# Side-chain swaps in a minibinder against an Alba-like domain protein

The target was the DNA/RNA-binding protein Alba-like domain-containing protein from Phlebotominae.

Target sequence: MGKNKKRQRQEKVHKVEAKESQSCKESSSDGAPTMTVKSGTKVENVLKFSRKTLEEGKHRKIFWTGNGKAITRTISCAETLKRHFQLHQVTEISQESAQEGAGKVTYIPSIRILQSLDKIDPSTPG

Starting binder sequence: NEEDIEALAAALSFLLDYLEKADDEELIKKDFGEPLKSKNSYIRAKKPGSGKFYSQSEVKRALKKLAKENSFAKYFYEKYF

The predicted pose of the binder on its target:
């Protein structure tokens, strides 16, 4: 009875790969969660987590961060979440230096997006 | 200040080159086709190698300059300015 002819297709690869796609759920303890978006990030998963976090009232802020090629996906996630909530937003663009060897400096563009259910005080730009 | 604007434009061009090569270009264009201007949304850019930010007028001028030839720069300009 459980002859499972399709059982042995692929052993579960409970390897690190699945964990890299779930960087969206581990963040600072009491601070607002930071959603780290990478090229392999499943957008639906990070959006589901972010929506639940705000709906349940556990946090009133979400941070998004992404580097290089992941920036477009990072922005897309933040814009999609804004369609579900009235969010205030601060977008910060920067360059991260990456050392690739003997004193060579490579710059990688980076984005950090804060979204908040509460008004953000931008009175200290600078 | 002119030197700061040119440095910012160079840094933004670097970012924009990455955006143009992103694999999610199709998805972004659909979401970015109509920028949603928001009264409570802000953009700022860090000066390289510094803890300081460019002024808002510097960011606006650099994005406006780049928007003539880059659709992502145009999107950022229209969304935030």
């Amino acid at each position: 009875m459980g002859k499972n002819k399709k059982r042995q297709r692929q052993e579960k690869v409970h390897k690190v790969e699945a964990k890299e796609s779930q960087s969206c759920k581990e963040s600072s303890s009491d601070g607002a969660p930071t959603m780290t978006v990478k090229s392999g990030t499943k957008v639906e998963n990070v959006l589901k987590f972010s929506r639940k976090t705000l709906e349940e009232g556990k946090h009133r802020k979400i941070f998004w961060t992404g580097n290089g090629k992941a920036i477009t996906r990072t922005i897309s996630c933040a814009e999609t979440l804004k369609r579900h909530f009235q969010l205030h937003q601060v977008t910060e663009i920067s360059q991260e230096s990456a050392q690739e060897g003997a004193g060579k400096v490579t710059y990688i563009p980076s984005i950090r997006i804060l979204q908040s259910l509460d008004k953000i005080d931008p009175s200290t730009p600078g | 200040n002119e030197e700061d604007i040119e440095a910012l434009a160079a840094a933004l061009s670097f970012l924009l080159d990455y955006l143009e090569k992103a694999d999610d270009e199709e998805l972004i264009k659909k979401d970015f086709g109509e920028p949603l201007k928001s009264k409570n949304s802000y953009i700022r850019a860090k000066k390289p190698g510094s803890g300081k930010f460019y002024s808002q007028s510097e960011v606006k001028r650099a994005l406006k300059k780049l928007a003539k030839e880059n659709s992502f720069a145009k999107y950022f300009y229209e969304k935030y300015f």

Every structure and binding outcome here came from prediction, not measurement.

## Mutant 1: Y80L

When we introduced Y80L, the prediction was looser binding than for the starting design. Tyr80, in the binder's fourth helix, had hydrogen-bonded to target Gln89 and Thr91. Leucine has no hydroxyl to make such bonds, which may explain the loss, although the mutant's pose was too uncertain to interpret. The starting design was retained.

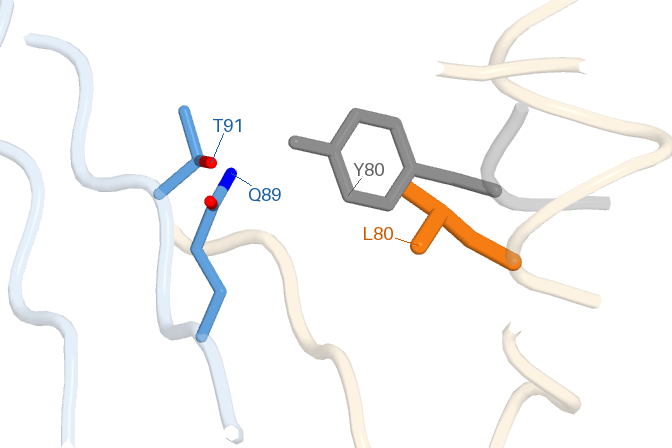
Y80L beside target Gln89 and Thr91, with the old side chain gray, the new one orange and target residues blue. In every panel, a dashed line is a polar contact in that particular model; a bond that most other predictions lack is treated as absent in the text.

## Mutant 2: R44K

The model output for R44K was improved binding to the target. Arg44, on the binder's strand, had made backbone hydrogen bonds with target Thr91 and Ile93 and rested against Glu92. Lys44 kept that pairing, lay against target Val90 instead, and hydrogen-bonded to the target backbone at Pro122 and Thr124. Binder Leu15 also gained contact with target Ile71. A slimmer tip than arginine's may have fitted better here. R44K was carried forward.

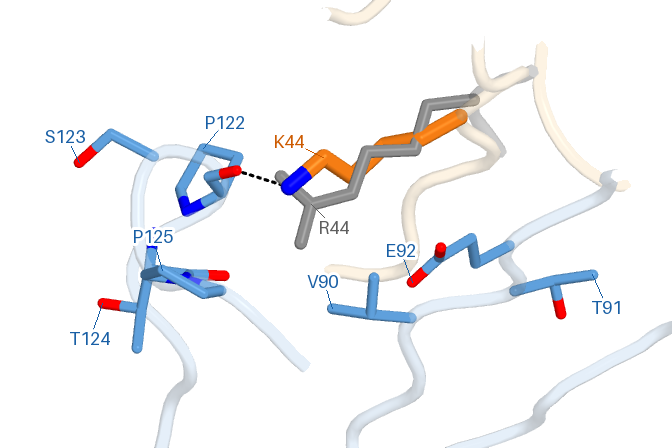
R44K with target Val90, Thr91, Glu92 and the stretch from Pro122 to Pro125.

## Mutant 3: A45V

A45V was modeled next, and it appeared to enhance binding. Ala45, on the binder's strand, had only grazed target Ile93, whereas valine packed against it. Binder Phe76 also reached that isoleucine, and binder Tyr18 met target Ile108. Valine favors strands and offers more nonpolar surface, so it probably filled out this hydrophobic cluster. A45V joined R44K in the best design so far.

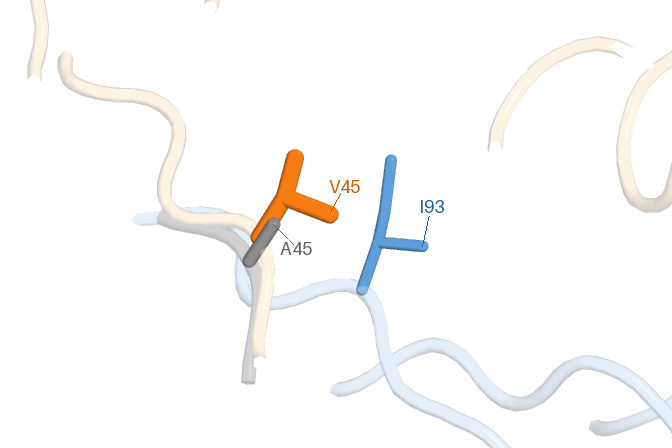
A45V beside target Ile93.

## Mutant 4: K44Q

K44Q against the best design so far was a predicted tie. In that design, binder Lys44 showed only its backbone hydrogen bonds with target Thr91 and Ile93, and glutamine preserved them. This suggested that neither lysine's charge nor its earlier side-chain bonds were essential. Lys44 stayed.

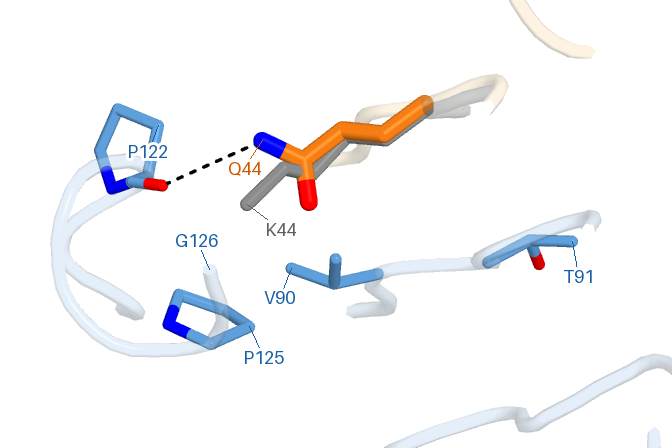
K44Q with target Val90, Thr91, Pro122, Pro125 and Gly126.

## Mutant 5: L27A

When we introduced L27A, predicted binding held steady. Leu27, in the binder's second helix, had leaned on target Arg73 and Ser76, while alanine only brushed the serine. Binder Leu36 also lost contact with target Lys82 and Arg83. Packing against these polar residues apparently contributed little. The swap was not kept.

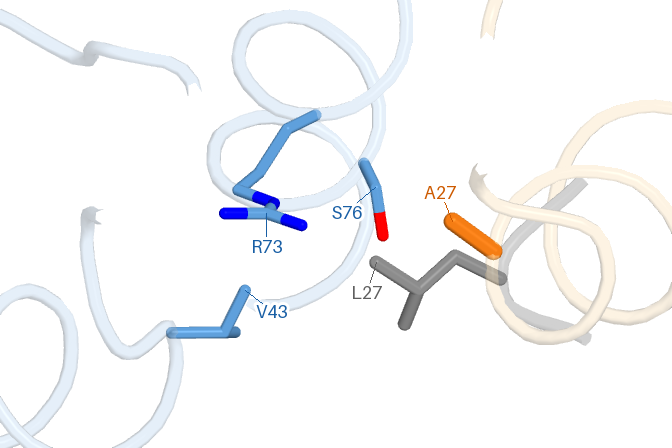
L27A with target Val43, Arg73 and Ser76.

## Mutant 6: L16F

For L16F, the model returned unaltered binding. Neither leucine nor phenylalanine at this position in the binder's first helix made lasting contact with the target, so the larger ring probably had nothing to add to the interface. Leu16 remained.

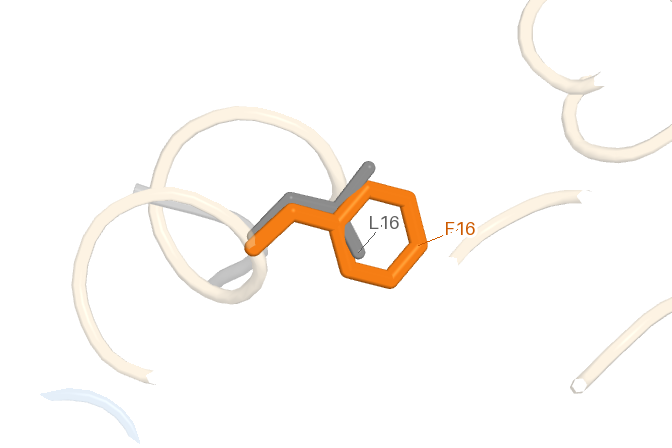
L16F, with no target residue near enough to be drawn.

## Mutant 7: Y75I

The swap modeled here was Y75I, and it appeared to impair binding. Tyr75, in the binder's fourth helix, had packed against target Ile75 and Glu79 and hydrogen-bonded to the glutamate. The new isoleucine held no stable contact, probably for lack of reach and a hydroxyl. A new salt bridge between binder Glu34 and target Arg83 apparently did not compensate, and the swap was dropped.

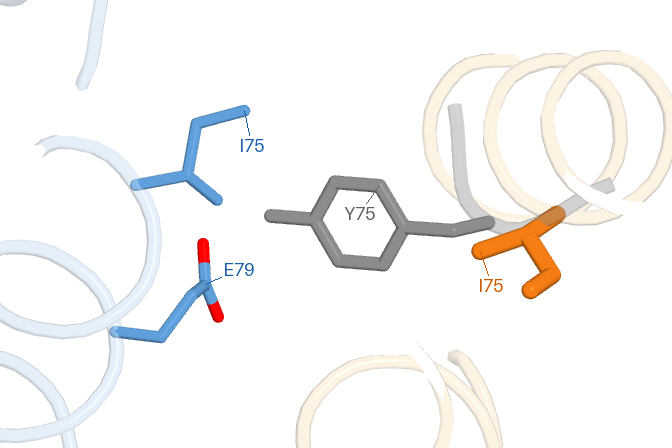
The binder's Y75I swap beside target Ile75 and Glu79.

## Mutant 8: A22Q

Between A22Q and the best design so far, the predicted advantage went to the latter. Ala22, in a binder loop, had sat against target Thr72. Glutamine kept that contact, touched target Lys69 and hydrogen-bonded to its backbone. Elsewhere, however, binder Phe76 and Tyr80 lost their packing against target Ile93 and Thr91, respectively. The longer side chain may have nudged the binder away from more useful contacts. Ala22 was retained.

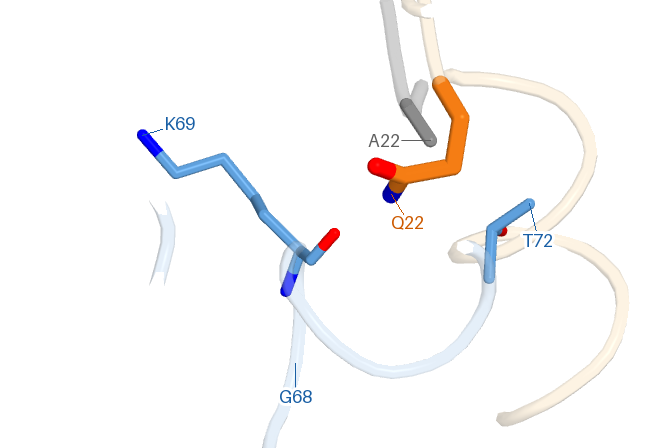
A22Q with target Gly68, Lys69 and Thr72.

## Mutant 9: D24Y

Introducing D24Y gave far looser predicted binding. Asp24, in a binder loop, had made a hydrogen bond to target Thr72 and a salt bridge with target Arg73. Tyrosine lost both and merely skimmed the threonine, while binder Asp31 lost its hold on target Ser76. A bulky neutral ring seemed a poor substitute for a short acid beside the arginine. The swap was rejected.

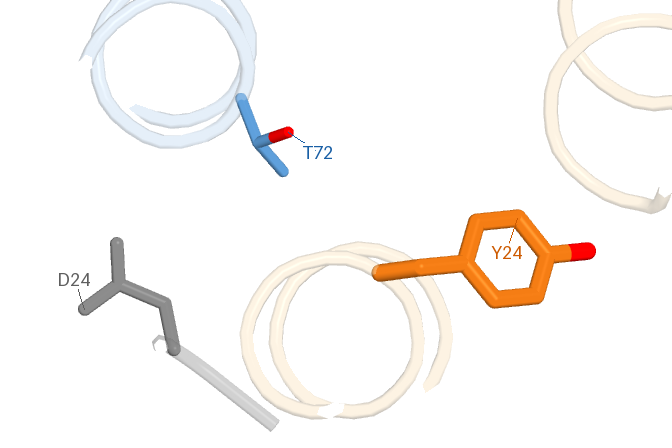
D24Y near target Thr72, with the old binder laid onto the new pose.

## Mutant 10: Y80Q

The model output for Y80Q was severely impaired binding. Binder Tyr80 had hydrogen-bonded to target Gln89 and Thr91 and packed against the latter. Glutamine, though capable of hydrogen bonding, found no consistent partner on the target. Together with Y80L, this suggested that the site needed both the rigid ring and the hydroxyl it positions. Tyr80 stayed.

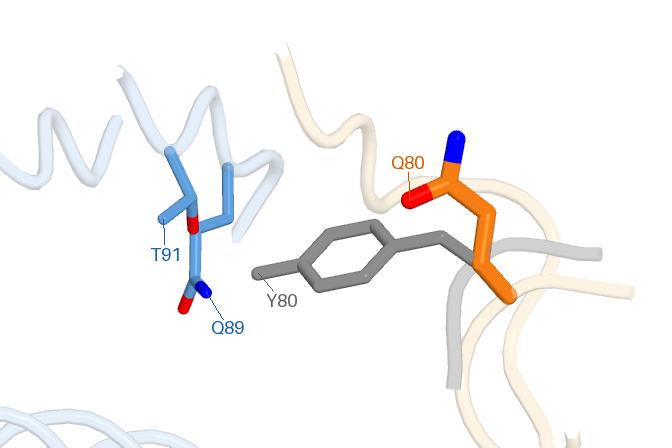
Y80Q beside target Gln89 and Thr91.

## Mutant 11: F53Y

F53Y, as modeled, appeared to leave binding unaffected. Phe53, in a binder loop, had rested on target Glu92, and tyrosine did the same while adding a hydrogen bond to it. That bond may have gained little because both groups could otherwise bond to water. The swap was not carried forward.

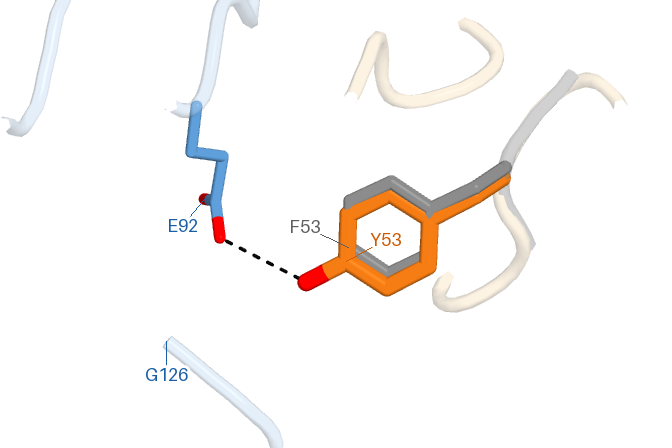
F53Y with target Glu92 and Gly126.

## Mutant 12: Y75N

Set against the best design so far, Y75N was at a predicted disadvantage. Asparagine lost binder Tyr75's packing against target Ile75 and Glu79, along with the hydrogen bond to the glutamate. Since neither a shorter polar residue nor a shorter nonpolar one had replaced tyrosine, the reach of its ring probably mattered. Tyr75 was kept.

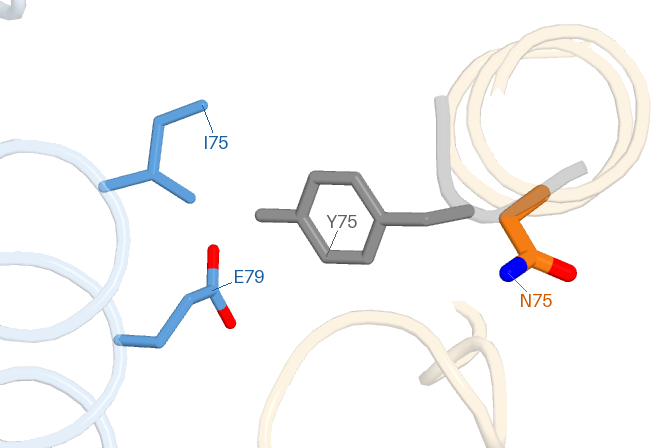
The binder's Y75N swap beside target Ile75 and Glu79.

## Mutant 13: Y42L

When we introduced Y42L, computed binding stayed about level. On the binder's strand, leucine reproduced Tyr42's backbone hydrogen bonds with target Gln89 and Thr91 and its packing against target Val90 and Pro122. Here, a nonpolar side chain seemed sufficient without a ring or hydroxyl. With no gain, Tyr42 remained.

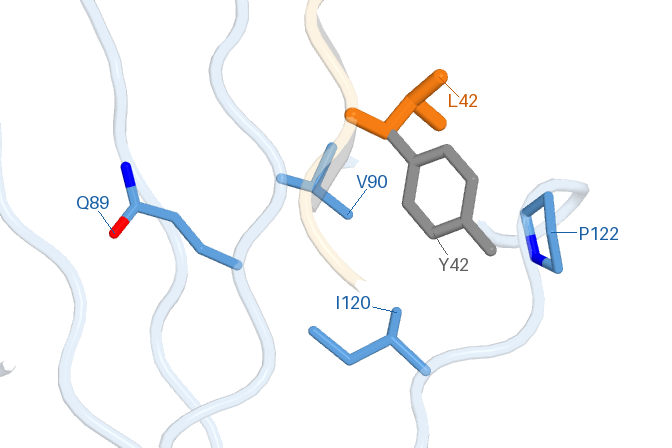
Y42L with target Gln89, Val90, Ile120 and Pro122.

## Mutant 14: F72N

For F72N, the model reported greatly impaired binding. Phe72, in the binder's fourth helix, had only lightly touched target Thr72, and asparagine made no persistent contact. That small change did not explain so large a loss. Binder Asp31 also stopped packing against target Ser76 and Glu79, so the ring may have supported the binder's own fold. The swap was discarded.

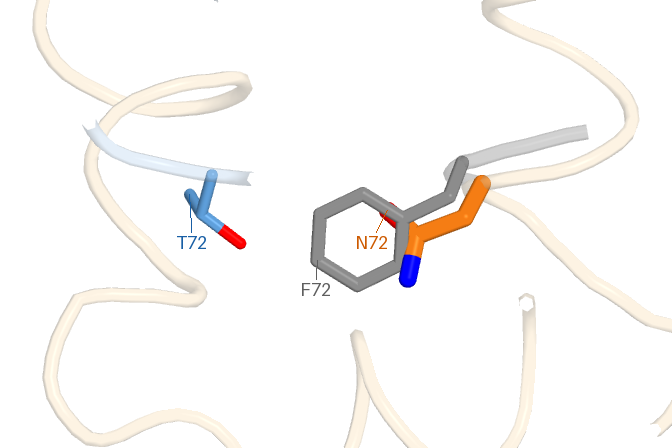
The binder's F72N swap near target Thr72.

## Mutant 15: K79R

The case modeled here was K79R, and it appeared to enhance binding. Lys79, in the binder's fourth helix, had formed a salt bridge with target Glu79 while lying near the like charge of target Lys82. Arginine kept both relationships and also packed against that lysine. Its broad, flat tip may have added useful contact while spreading the positive charge. K79R was carried forward with R44K and A45V.

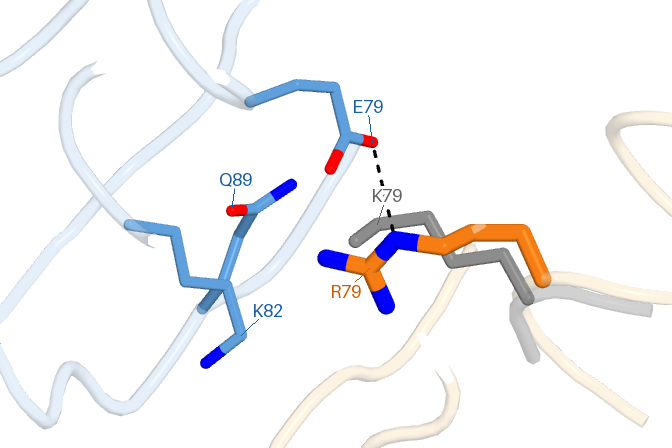
The binder's K79R swap with target Glu79, Lys82 and Gln89.

## Mutant 16: I43R

I43R against the best design so far gave a large predicted advantage to the existing design. Ile43, on the binder's strand, had nestled against target Thr91 and Ile93. The mutant could not be placed reliably, so its contacts were unknown, but a long, charged side chain was probably hard to accommodate in this largely nonpolar spot. Ile43 stayed.

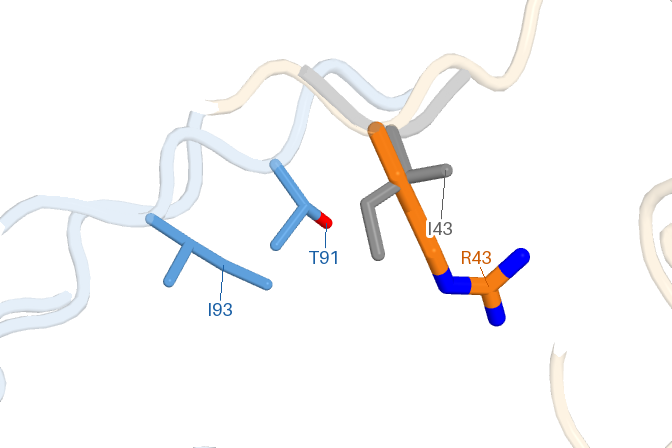
I43R beside target Thr91 and Ile93.

## Mutant 17: S38E

With S38E introduced, predicted binding loosened. Ser38, in a binder loop, had hydrogen-bonded to target Lys82, and glutamate formed a salt bridge with it instead. The contacts alone did not account for the decline. Restraining and partly dehydrating a flexible acid may have cost more than the bridge returned. The swap was dropped.

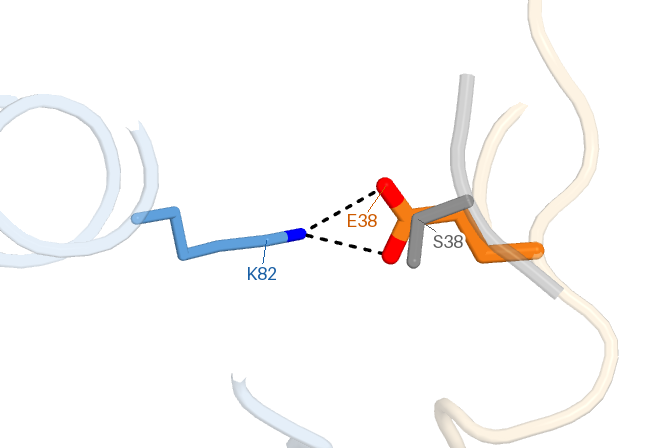
S38E beside target Lys82.

## Mutant 18: F32H

The model output for F32H was sharply impaired binding. Phe32, in the binder's second helix, had covered target Thr72 and Ile75. Histidine lay against target Ser76 and Glu79 instead, with a backbone hydrogen bond to target Arg83, and binder Asp31 lost its hydrogen bond to target Ser76. The smaller, more polar ring probably could not anchor the helix on the nonpolar patch. Phe32 was retained.

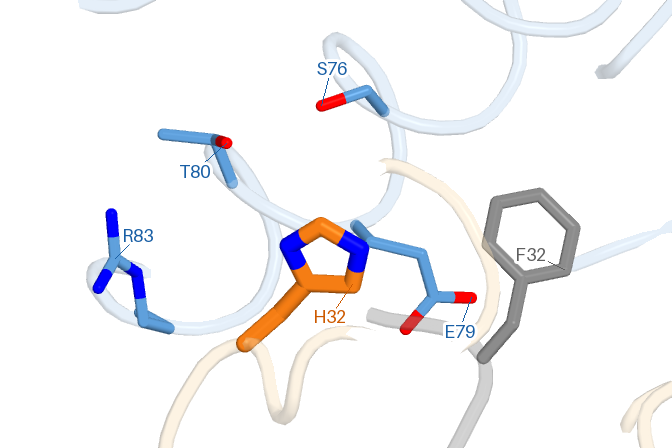
F32H with target Ser76, Glu79, Thr80 and Arg83, with the old binder laid onto the new pose.

## The final design

The best design overall combined R44K, A45V and K79R. It was predicted to bind far better than the start, and its interface was modeled with confidence.

Final binder sequence: NEEDIEALAAALSFLLDYLEKADDEELIKKDFGEPLKSKNSYIKVKKPGSGKFYSQSEVKRALKKLAKENSFAKYFYERYF

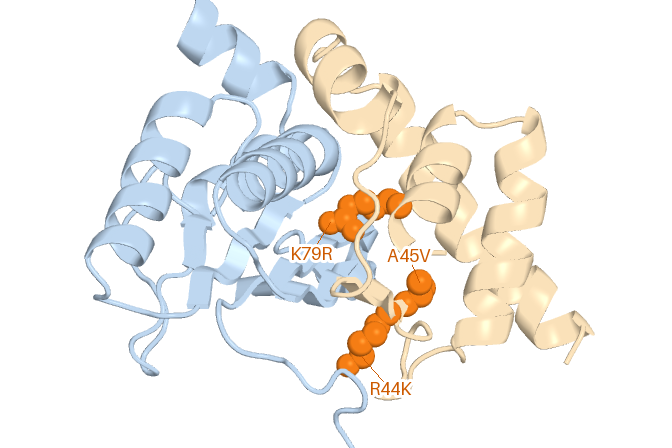
The final complex, with the target pale blue, the binder pale orange and the side chains changed by R44K, A45V and K79R as orange spheres.

## What the predictions favored

The predictions favored a binder whose residues 40, 42, 44 and 46 paired through their backbones with the target strand from Gln89 to Ile93. Branched nonpolar side chains suited binder positions 43 and 45, against target Ile93. Binder position 42 accepted tyrosine or leucine, and 44 preferred lysine to arginine, with glutamine about equal to lysine. Binder Phe14, Leu15, Tyr18 and Leu19 added a broad nonpolar face, though they were never varied.

Along the target helix, the favored binder residues were a small Ala22, an acidic Asp24 facing target Arg73, nonpolar rings at Phe32 and Phe72, a short polar Ser38, and Arg79 facing target Glu79. Binder positions 75 and 80 did best with tyrosine, which supplied both packing and hydrogen bonds.

The swaps to avoid were those that shortened either of these tyrosines, made binder positions 32, 43 or 72 polar, removed the acid at 24, or lengthened 22 or 38. An extra hydrogen bond or salt bridge was no guarantee of tighter predicted binding.